Biochemist: The target is the ferredoxin subunit of 3-phenylpropionate/cinnamic acid dioxygenase, and the binder is a nanobody, numbered sequentially along its chain.

Target: MRYVVGAVSDLPPGSSTIVYPDKVKSGIGVFNVEGQFYALKNTCPHMGGPLCKGKVRGTSQAELPADRLPEMHWVRDGEIVACPWHHWEFEIKTGRTIFESKQKVRSYPVKVESPEELERLKAGVETVPVTIEGATVVLEV

Starting nanobody: EVQLVESGGGVVQPGGSLRLSCVASRIDLEYHNMAWYRQTPGNQRDWLATITSYGRTYYADSVKGRFTVSRDNAKNTVYLQMNSLRPEDTALYYCRDLDDDYWGQGTLVTVSS

Co-folded model of the target and the binder:
Amino acid sequence: MRYVVGAVSDLPPGSSTIVYPDKVKSGIGVFNVEGQFYALKNTCPHMGGPLCKGKVRGTSQAELPADRLPEMHWVRDGEIVACPWHHWEFEIKTGRTIFESKQKVRSYPVKVESPEELERLKAGVETVPVTIEGATVVLEV
Amino acid sequence: EVQLVESGGGVVQPGGSLRLSCVASRIDLEYHNMAWYRQTPGNQRDWLATITSYGRTYYADSVKGRFTVSRDNAKNTVYLQMNSLRPEDTALYYCRDLDDDYWGQGTLVTVSS
Repeated sequence: MRYVVGAVSDLPPGSSTIVYPDKVKSGIGVFNVEGQFYALKNTCPHMGGPLCKGKVRGTSQAELPADRLPEMHWVRDGEIVACPWHHWEFEIKTGRTIFESKQKVRSYPVKVESPEELERLKAGVETVPVTIEGATVVLEV
Repeated sequence: EVQLVESGGGVVQPGGSLRLSCVASRIDLEYHNMAWYRQTPGNQRDWLATITSYGRTYYADSVKGRFTVSRDNAKNTVYLQMNSLRPEDTALYYCRDLDDDYWGQGTLVTVSS
């Protein structure tokens, strides 16, 4: 079913929010990564922590050049969320850990819909603000 | 209680510059993603710029190249440097804490010849 998250202007690049559809009591985090929206279940597969309350950040990466010492670089800023309990790092775009673990957080489809398109879909939406006047972030639960 | 206080608004001629400040109390801005918005009467607030806790910045197309967001963590302050101001930049300007959804009360910028 479709779930209205909110106006695009309320979720600018670099922001996120957590919504709580009836079917997903732990919540779903919705993230704007450079103008594109992604959604992850708010339950870390490690120990069940509230993943989407974690910090959105980058991660470190080693550079191993043949002719000088290894260097660590901060990369992928805005693409990684770190669980607040044990700091496991997950790709926002895929829900996968960034290490060689096979762990994955459930992802949910997200669309941006016009006010006209939203009016045609109202009957299937759990919650709809009556006065949405701009492009809207809609989650498929 | 958390407060965000904007300042630096005023009257400026077209082509002029202003720097807005947003000072926070009772939170450490170093760990927060912050944004600037503006609003004219009868309209929604328009997002202008974001600065993440790691210093990455994003801009709306309408202000890209003219506005620069920055932060000074030692002063717990976020800035918006506004250059090449135009009459359509006249608005009430707000800072917003994107993580906890706090808003300031705004500072007025008027661009008028």

Which site are we discussing?

Structural biologist: A patch of strands, loops and a short helix, taking in target residues 9–15, 55–58 and parts of 74–79. Every structure and binding change here is computed from modelled interfaces, not measured.

Biochemist: The first round is Y58→T, in the binder's CDR2. Is it expected to enhance or reduce affinity?

Structural biologist: The starting design, our first reference, has no reliable docking position, so Y58 has no definite partners. The mutation is expected to reduce affinity. The variant is equally unsettled, leaving no contacts to explain why.

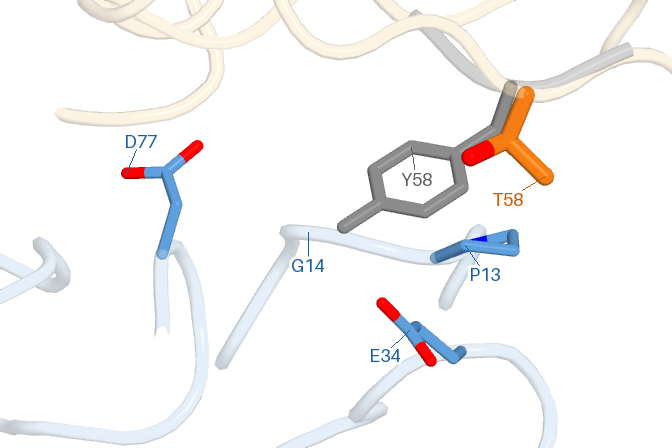
Binder Y58→T near target P13, G14, E34 and D77, with the old side chain gray, the new one orange and target residues blue. The close-ups each come from a single predicted structure, whose polar contacts are dashed; the text goes by what most predictions agree on, which may be fewer bonds.

Biochemist: What happens to predicted affinity with N33→L + Y58→E + R96→N, one in each CDR?

Structural biologist: None has established partners, and predicted affinity falls. The placement stays uncertain, and no single mutation can be blamed.

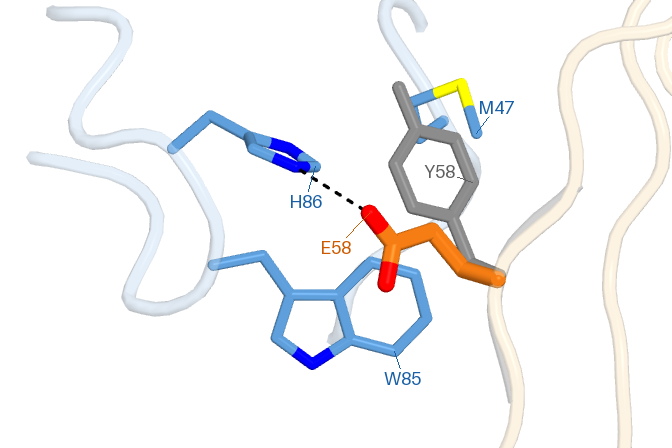
Y58→E near target M47, W85 and H86, with the old binder laid onto the new pose.

Biochemist: Is G55→D, in CDR2, predicted to make the binder less effective?

Structural biologist: The glycine's surroundings are likewise undefined. Yes, it is predicted to bind less well, still without a dependable pose to show why.

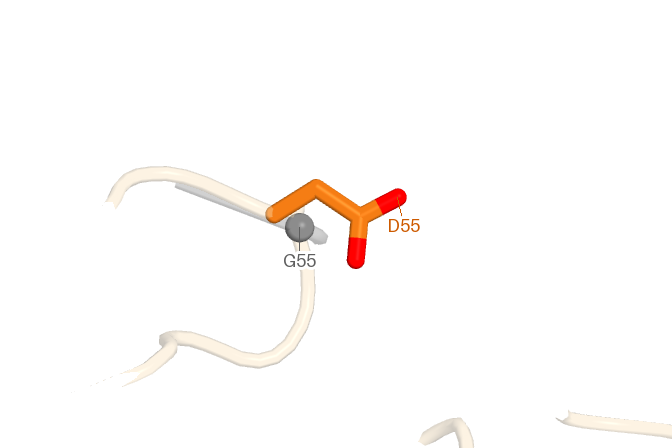
G55→D, with no target residue close enough to draw.

Biochemist: Would R56→W, next door, make modelled binding worse or better?

Structural biologist: R56 has no assignable contacts either. Worse, the model says. Trading a charge for a large ring leaves the docking unresolved.

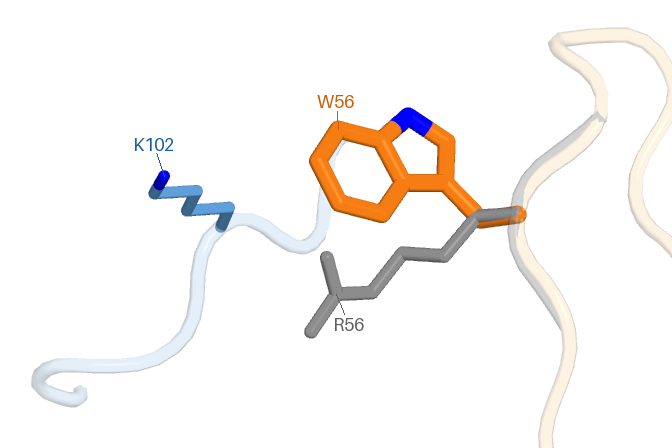
R56→W near target K102, with the old binder laid onto the new pose.

Biochemist: Should I worry about T52→L, also in CDR2?

Structural biologist: T52 has no known partner. No, predicted binding improves, and this becomes the reference. The nanobody now takes a definite position, with L52 against target G14 and D77. A longer nonpolar side chain probably fills the space beside the glycine better.

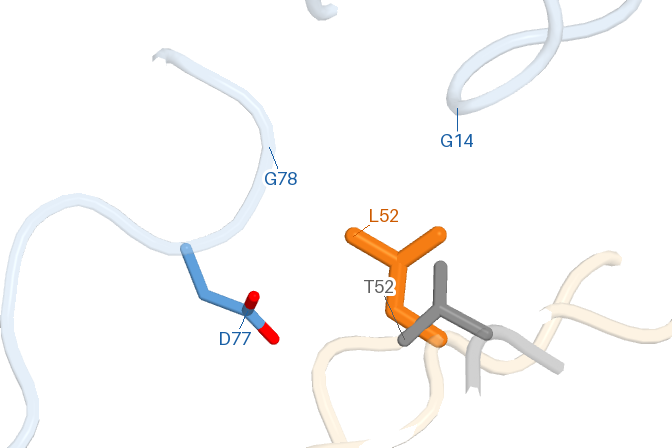
T52→L with target G14, D77 and G78.

Biochemist: In CDR3, D99 forms a salt bridge with target K55. Is D99→R expected to strengthen or weaken binding?

Structural biologist: It is expected to strengthen it, and we keep it. R99 lies against K55 despite their like charges, while binder N33 loses its hydrogen bond to the target V56 backbone and L52 leaves G14. These contacts don't explain the gain.

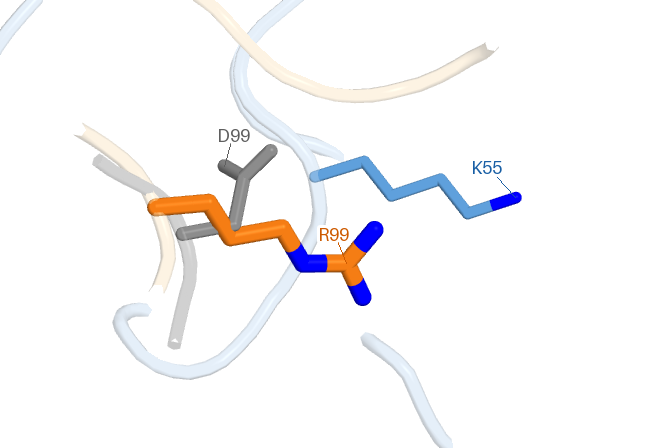
D99→R with target K55.

Biochemist: Binder R56 now pairs with target E34. What does R56→Y do to computed affinity?

Structural biologist: Predicted affinity falls sharply, and the model can no longer place the binder reliably. Tyrosine cannot make that salt bridge. Both aromatic replacements fare poorly, suggesting that the positive charge matters.

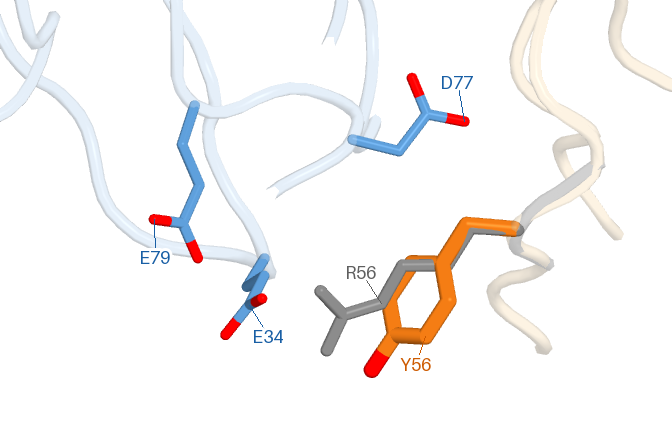
R56→Y near target E34, D77 and E79, with the variant laid onto the earlier pose.

Biochemist: H32, in CDR1, makes no consistent contact. Is H32→D expected to leave the binder less effective?

Structural biologist: No, it is predicted to be about equally effective, so the reference stands. D32 gains a salt bridge to target K55, but an exposed ion pair may barely repay the cost of shedding water.

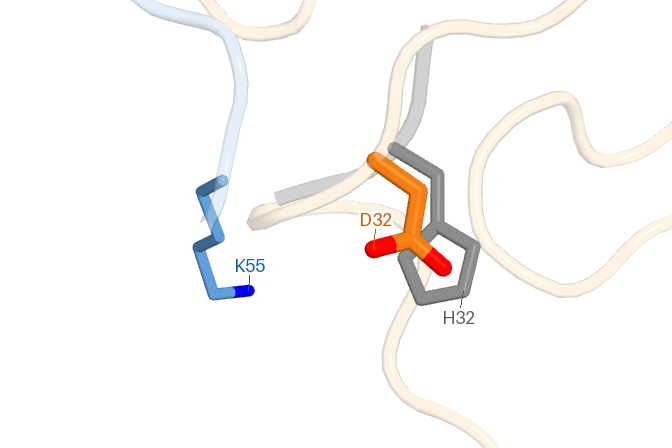
H32→D with target K55.

Biochemist: Would T50→R + Y58→W + L98→G make predicted binding worse or better?

Structural biologist: T50 touches target P13 and hydrogen-bonds to its backbone, Y58 rests on P13 and E34, and L98 covers P12, G14 and S15. The prediction is far worse, with no settled pose. Added bulk at 50 and 58 could crowd the prolines, and glycine removes a nonpolar contact, but their effects can't be separated.

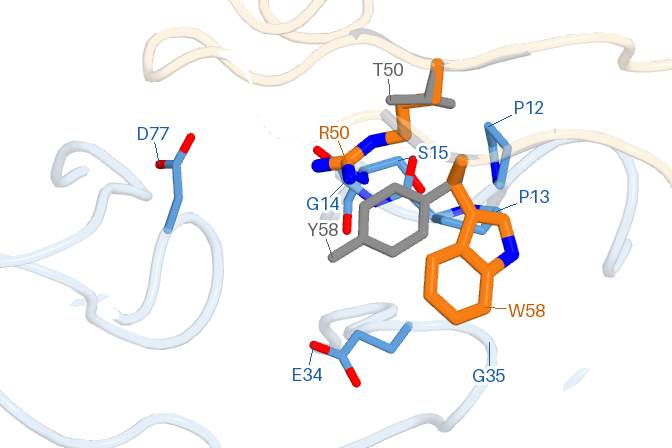
Y58→W and T50→R near target P12, P13, G14, S15, E34, G35 and D77, with the variant laid onto the earlier pose.

Biochemist: R96, in CDR3, hydrogen-bonds to the backbone of target D10. Should R96→F worry me?

Structural biologist: Yes, binding is predicted to worsen greatly, and the docking becomes uncertain. Phenylalanine has no hydrogen-bond donor in its side chain, which is a likely cause.

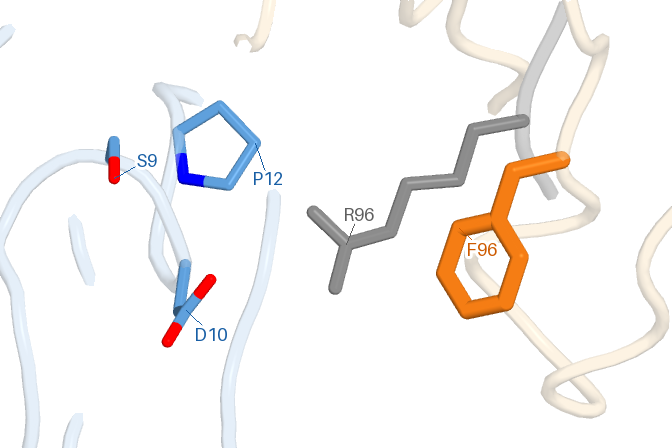
R96→F with target S9, D10 and P12.

Biochemist: L52 leans on target D77. Is L52→N expected to raise or lower affinity?

Structural biologist: It is expected to lower it greatly, and the defined pose disappears. Asparagine is close to leucine in size but polar. Since threonine also does worse than leucine, this spot seems to prefer a nonpolar side chain, even beside an aspartate.

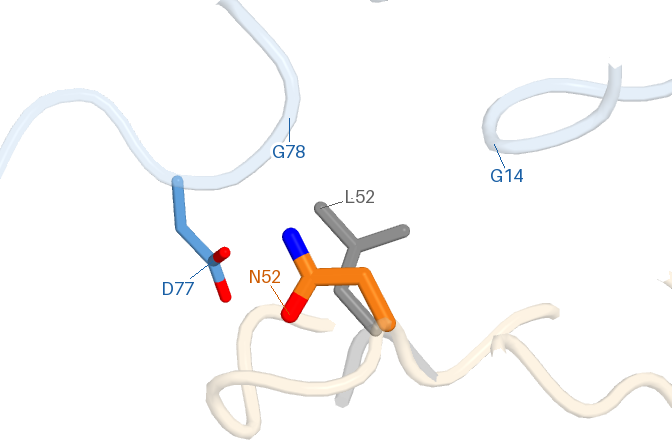
L52→N near target G14, D77 and G78, with the variant laid onto the earlier pose.

Biochemist: Back to R96 and its bond to the D10 backbone. What happens with R96→E?

Structural biologist: Computed affinity drops steeply, again without a trustworthy pose. Glutamate cannot donate that bond and brings negative charge toward an acidic residue. A long donor would explain why arginine beats both glutamate and phenylalanine.

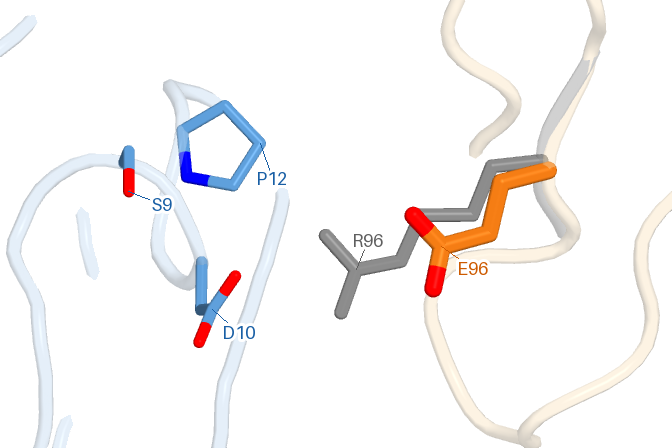
R96→E near target S9, D10 and P12, with the variant laid onto the earlier pose.

Biochemist: Does E30→R + H32→D + G55→D make the modelled binder less effective?

Structural biologist: E30 and H32 have no lasting contacts, and G55 just grazes target D77. No, it is predicted to be more effective, and becomes the reference. R30 and D32 make no persistent contact, and D55 still only brushes D77, but N33 regains its bond to the target V56 backbone. The effect may be indirect, through loop shape. Alone, H32→D is predicted to be neutral and G55→D to hurt the starting design, so no one mutation earns the credit.

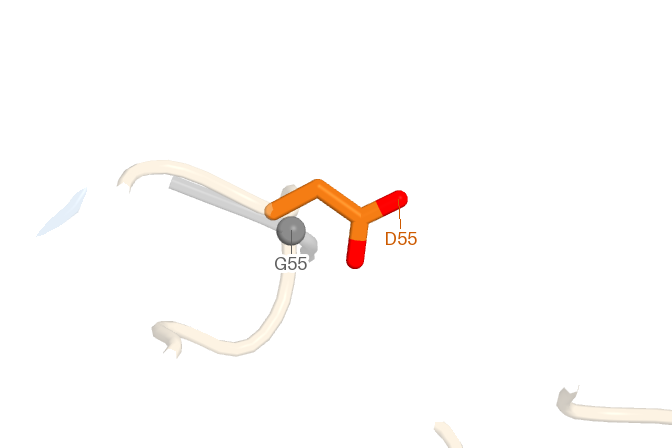
G55→D within the combined variant, with no target residue close enough to draw.

Biochemist: D100, in CDR3, has no regular partner. Would D100→Y be worse or better?

Structural biologist: Better in the prediction, so it is carried forward. Y100 finds no steady partner either, but the backbone of binder Y31 gains a hydrogen bond to target K55. Perhaps the neighbouring loops settle differently.

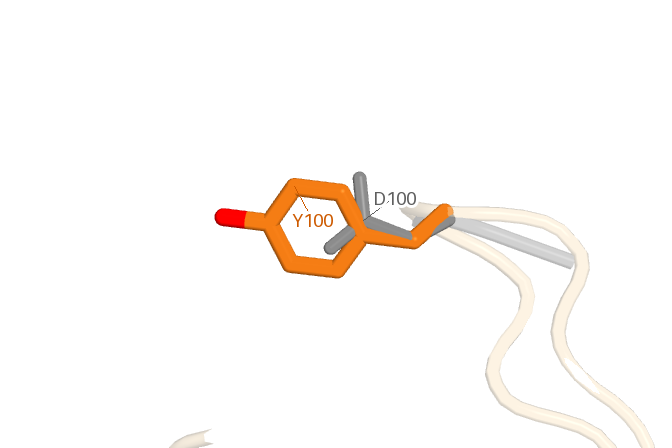
D100→Y, with no target residue close enough to draw.

Biochemist: Y58 sits against target P13 and E34. Should I worry about Y58→R?

Structural biologist: Yes, predicted binding is much weaker, and the placement becomes unreliable. Arginine could in principle pair with E34, but the tyrosine ring's fit against proline probably matters more. No substitution tried here improves on it.

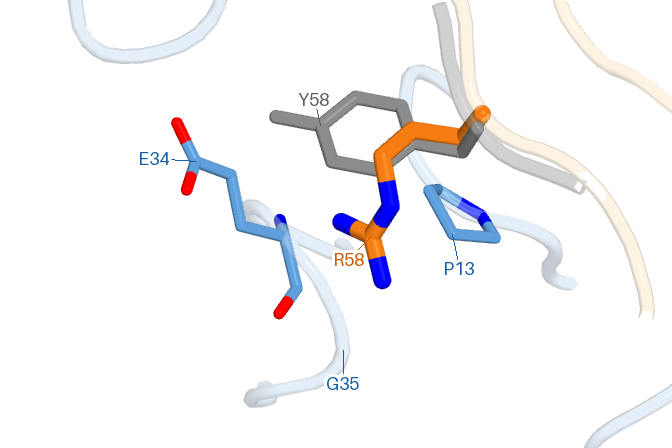
Y58→R with target P13, E34 and G35.

Biochemist: R99 rests along target K55, like charge beside like. Is R99→K expected to enhance or reduce affinity?

Structural biologist: It is expected to reduce it. K99 still touches K55 and adds a hydrogen bond to the target K53 backbone, and binder R56 gains a salt bridge with target E79, but the Y31 bond to K55 is lost. Arginine beats both lysine and aspartate, so its shape may count for more than its charge.

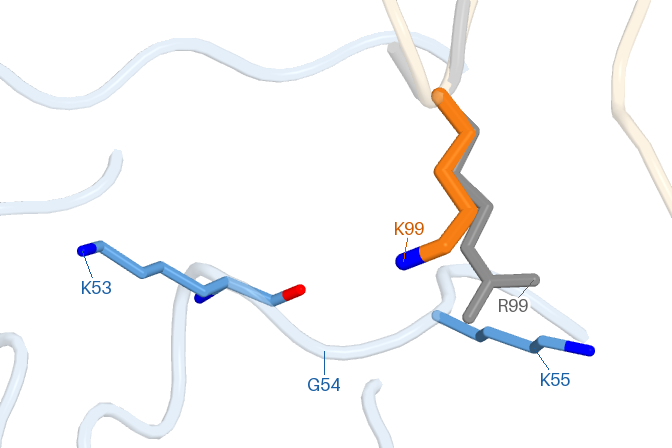
R99→K with target K53, G54 and K55.

Biochemist: Which design comes out best?

Structural biologist: The one carrying E30→R + H32→D + T52→L + G55→D + D99→R + D100→Y. It is predicted to bind far better than the start, with moderate confidence in the interface.

Final nanobody: EVQLVESGGGVVQPGGSLRLSCVASRIDLRYDNMAWYRQTPGNQRDWLATILSYDRTYYADSVKGRFTVSRDNAKNTVYLQMNSLRPEDTALYYCRDLRYDYWGQGTLVTVSS

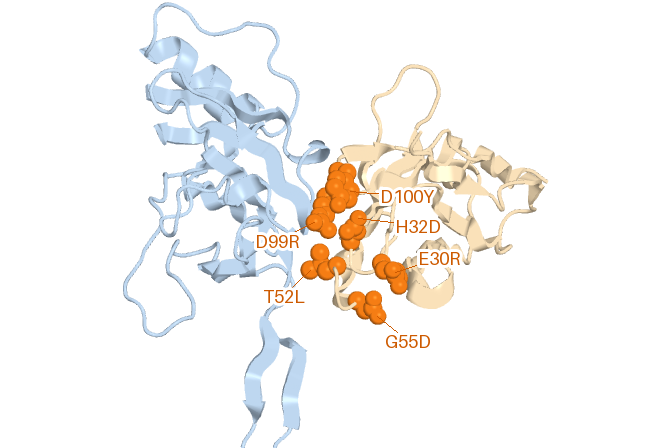
The final complex, with the target pale blue, the binder pale orange and side chains that differ from the start as orange spheres.

Biochemist: So what does this target want from a binder?

Structural biologist: The predictions favor ring and nonpolar surfaces over the target's pair of prolines: binder W47 on P12 and P13, Y58 on P13, and L98 on P12 and S15. Around them, binder side chains hydrogen-bond to the target's backbone: Y37 to S9, R96 to D10, T50 to P13, and N33 to G14 and V56.

On the acidic side, they favor leucine at 52 against target D77 and arginine at 56 paired with E34. Binder Y54 touches and hydrogen-bonds to both W74 and D77, though it is never varied. Target K55 is met by R99 and the Y31 backbone.

They disfavor small polar residues at 52, aromatics at 56, replacing Y58 or R96, and lysine or aspartate at 99. Nor is a salt bridge enough in itself, since those to K55 bring no predicted advantage.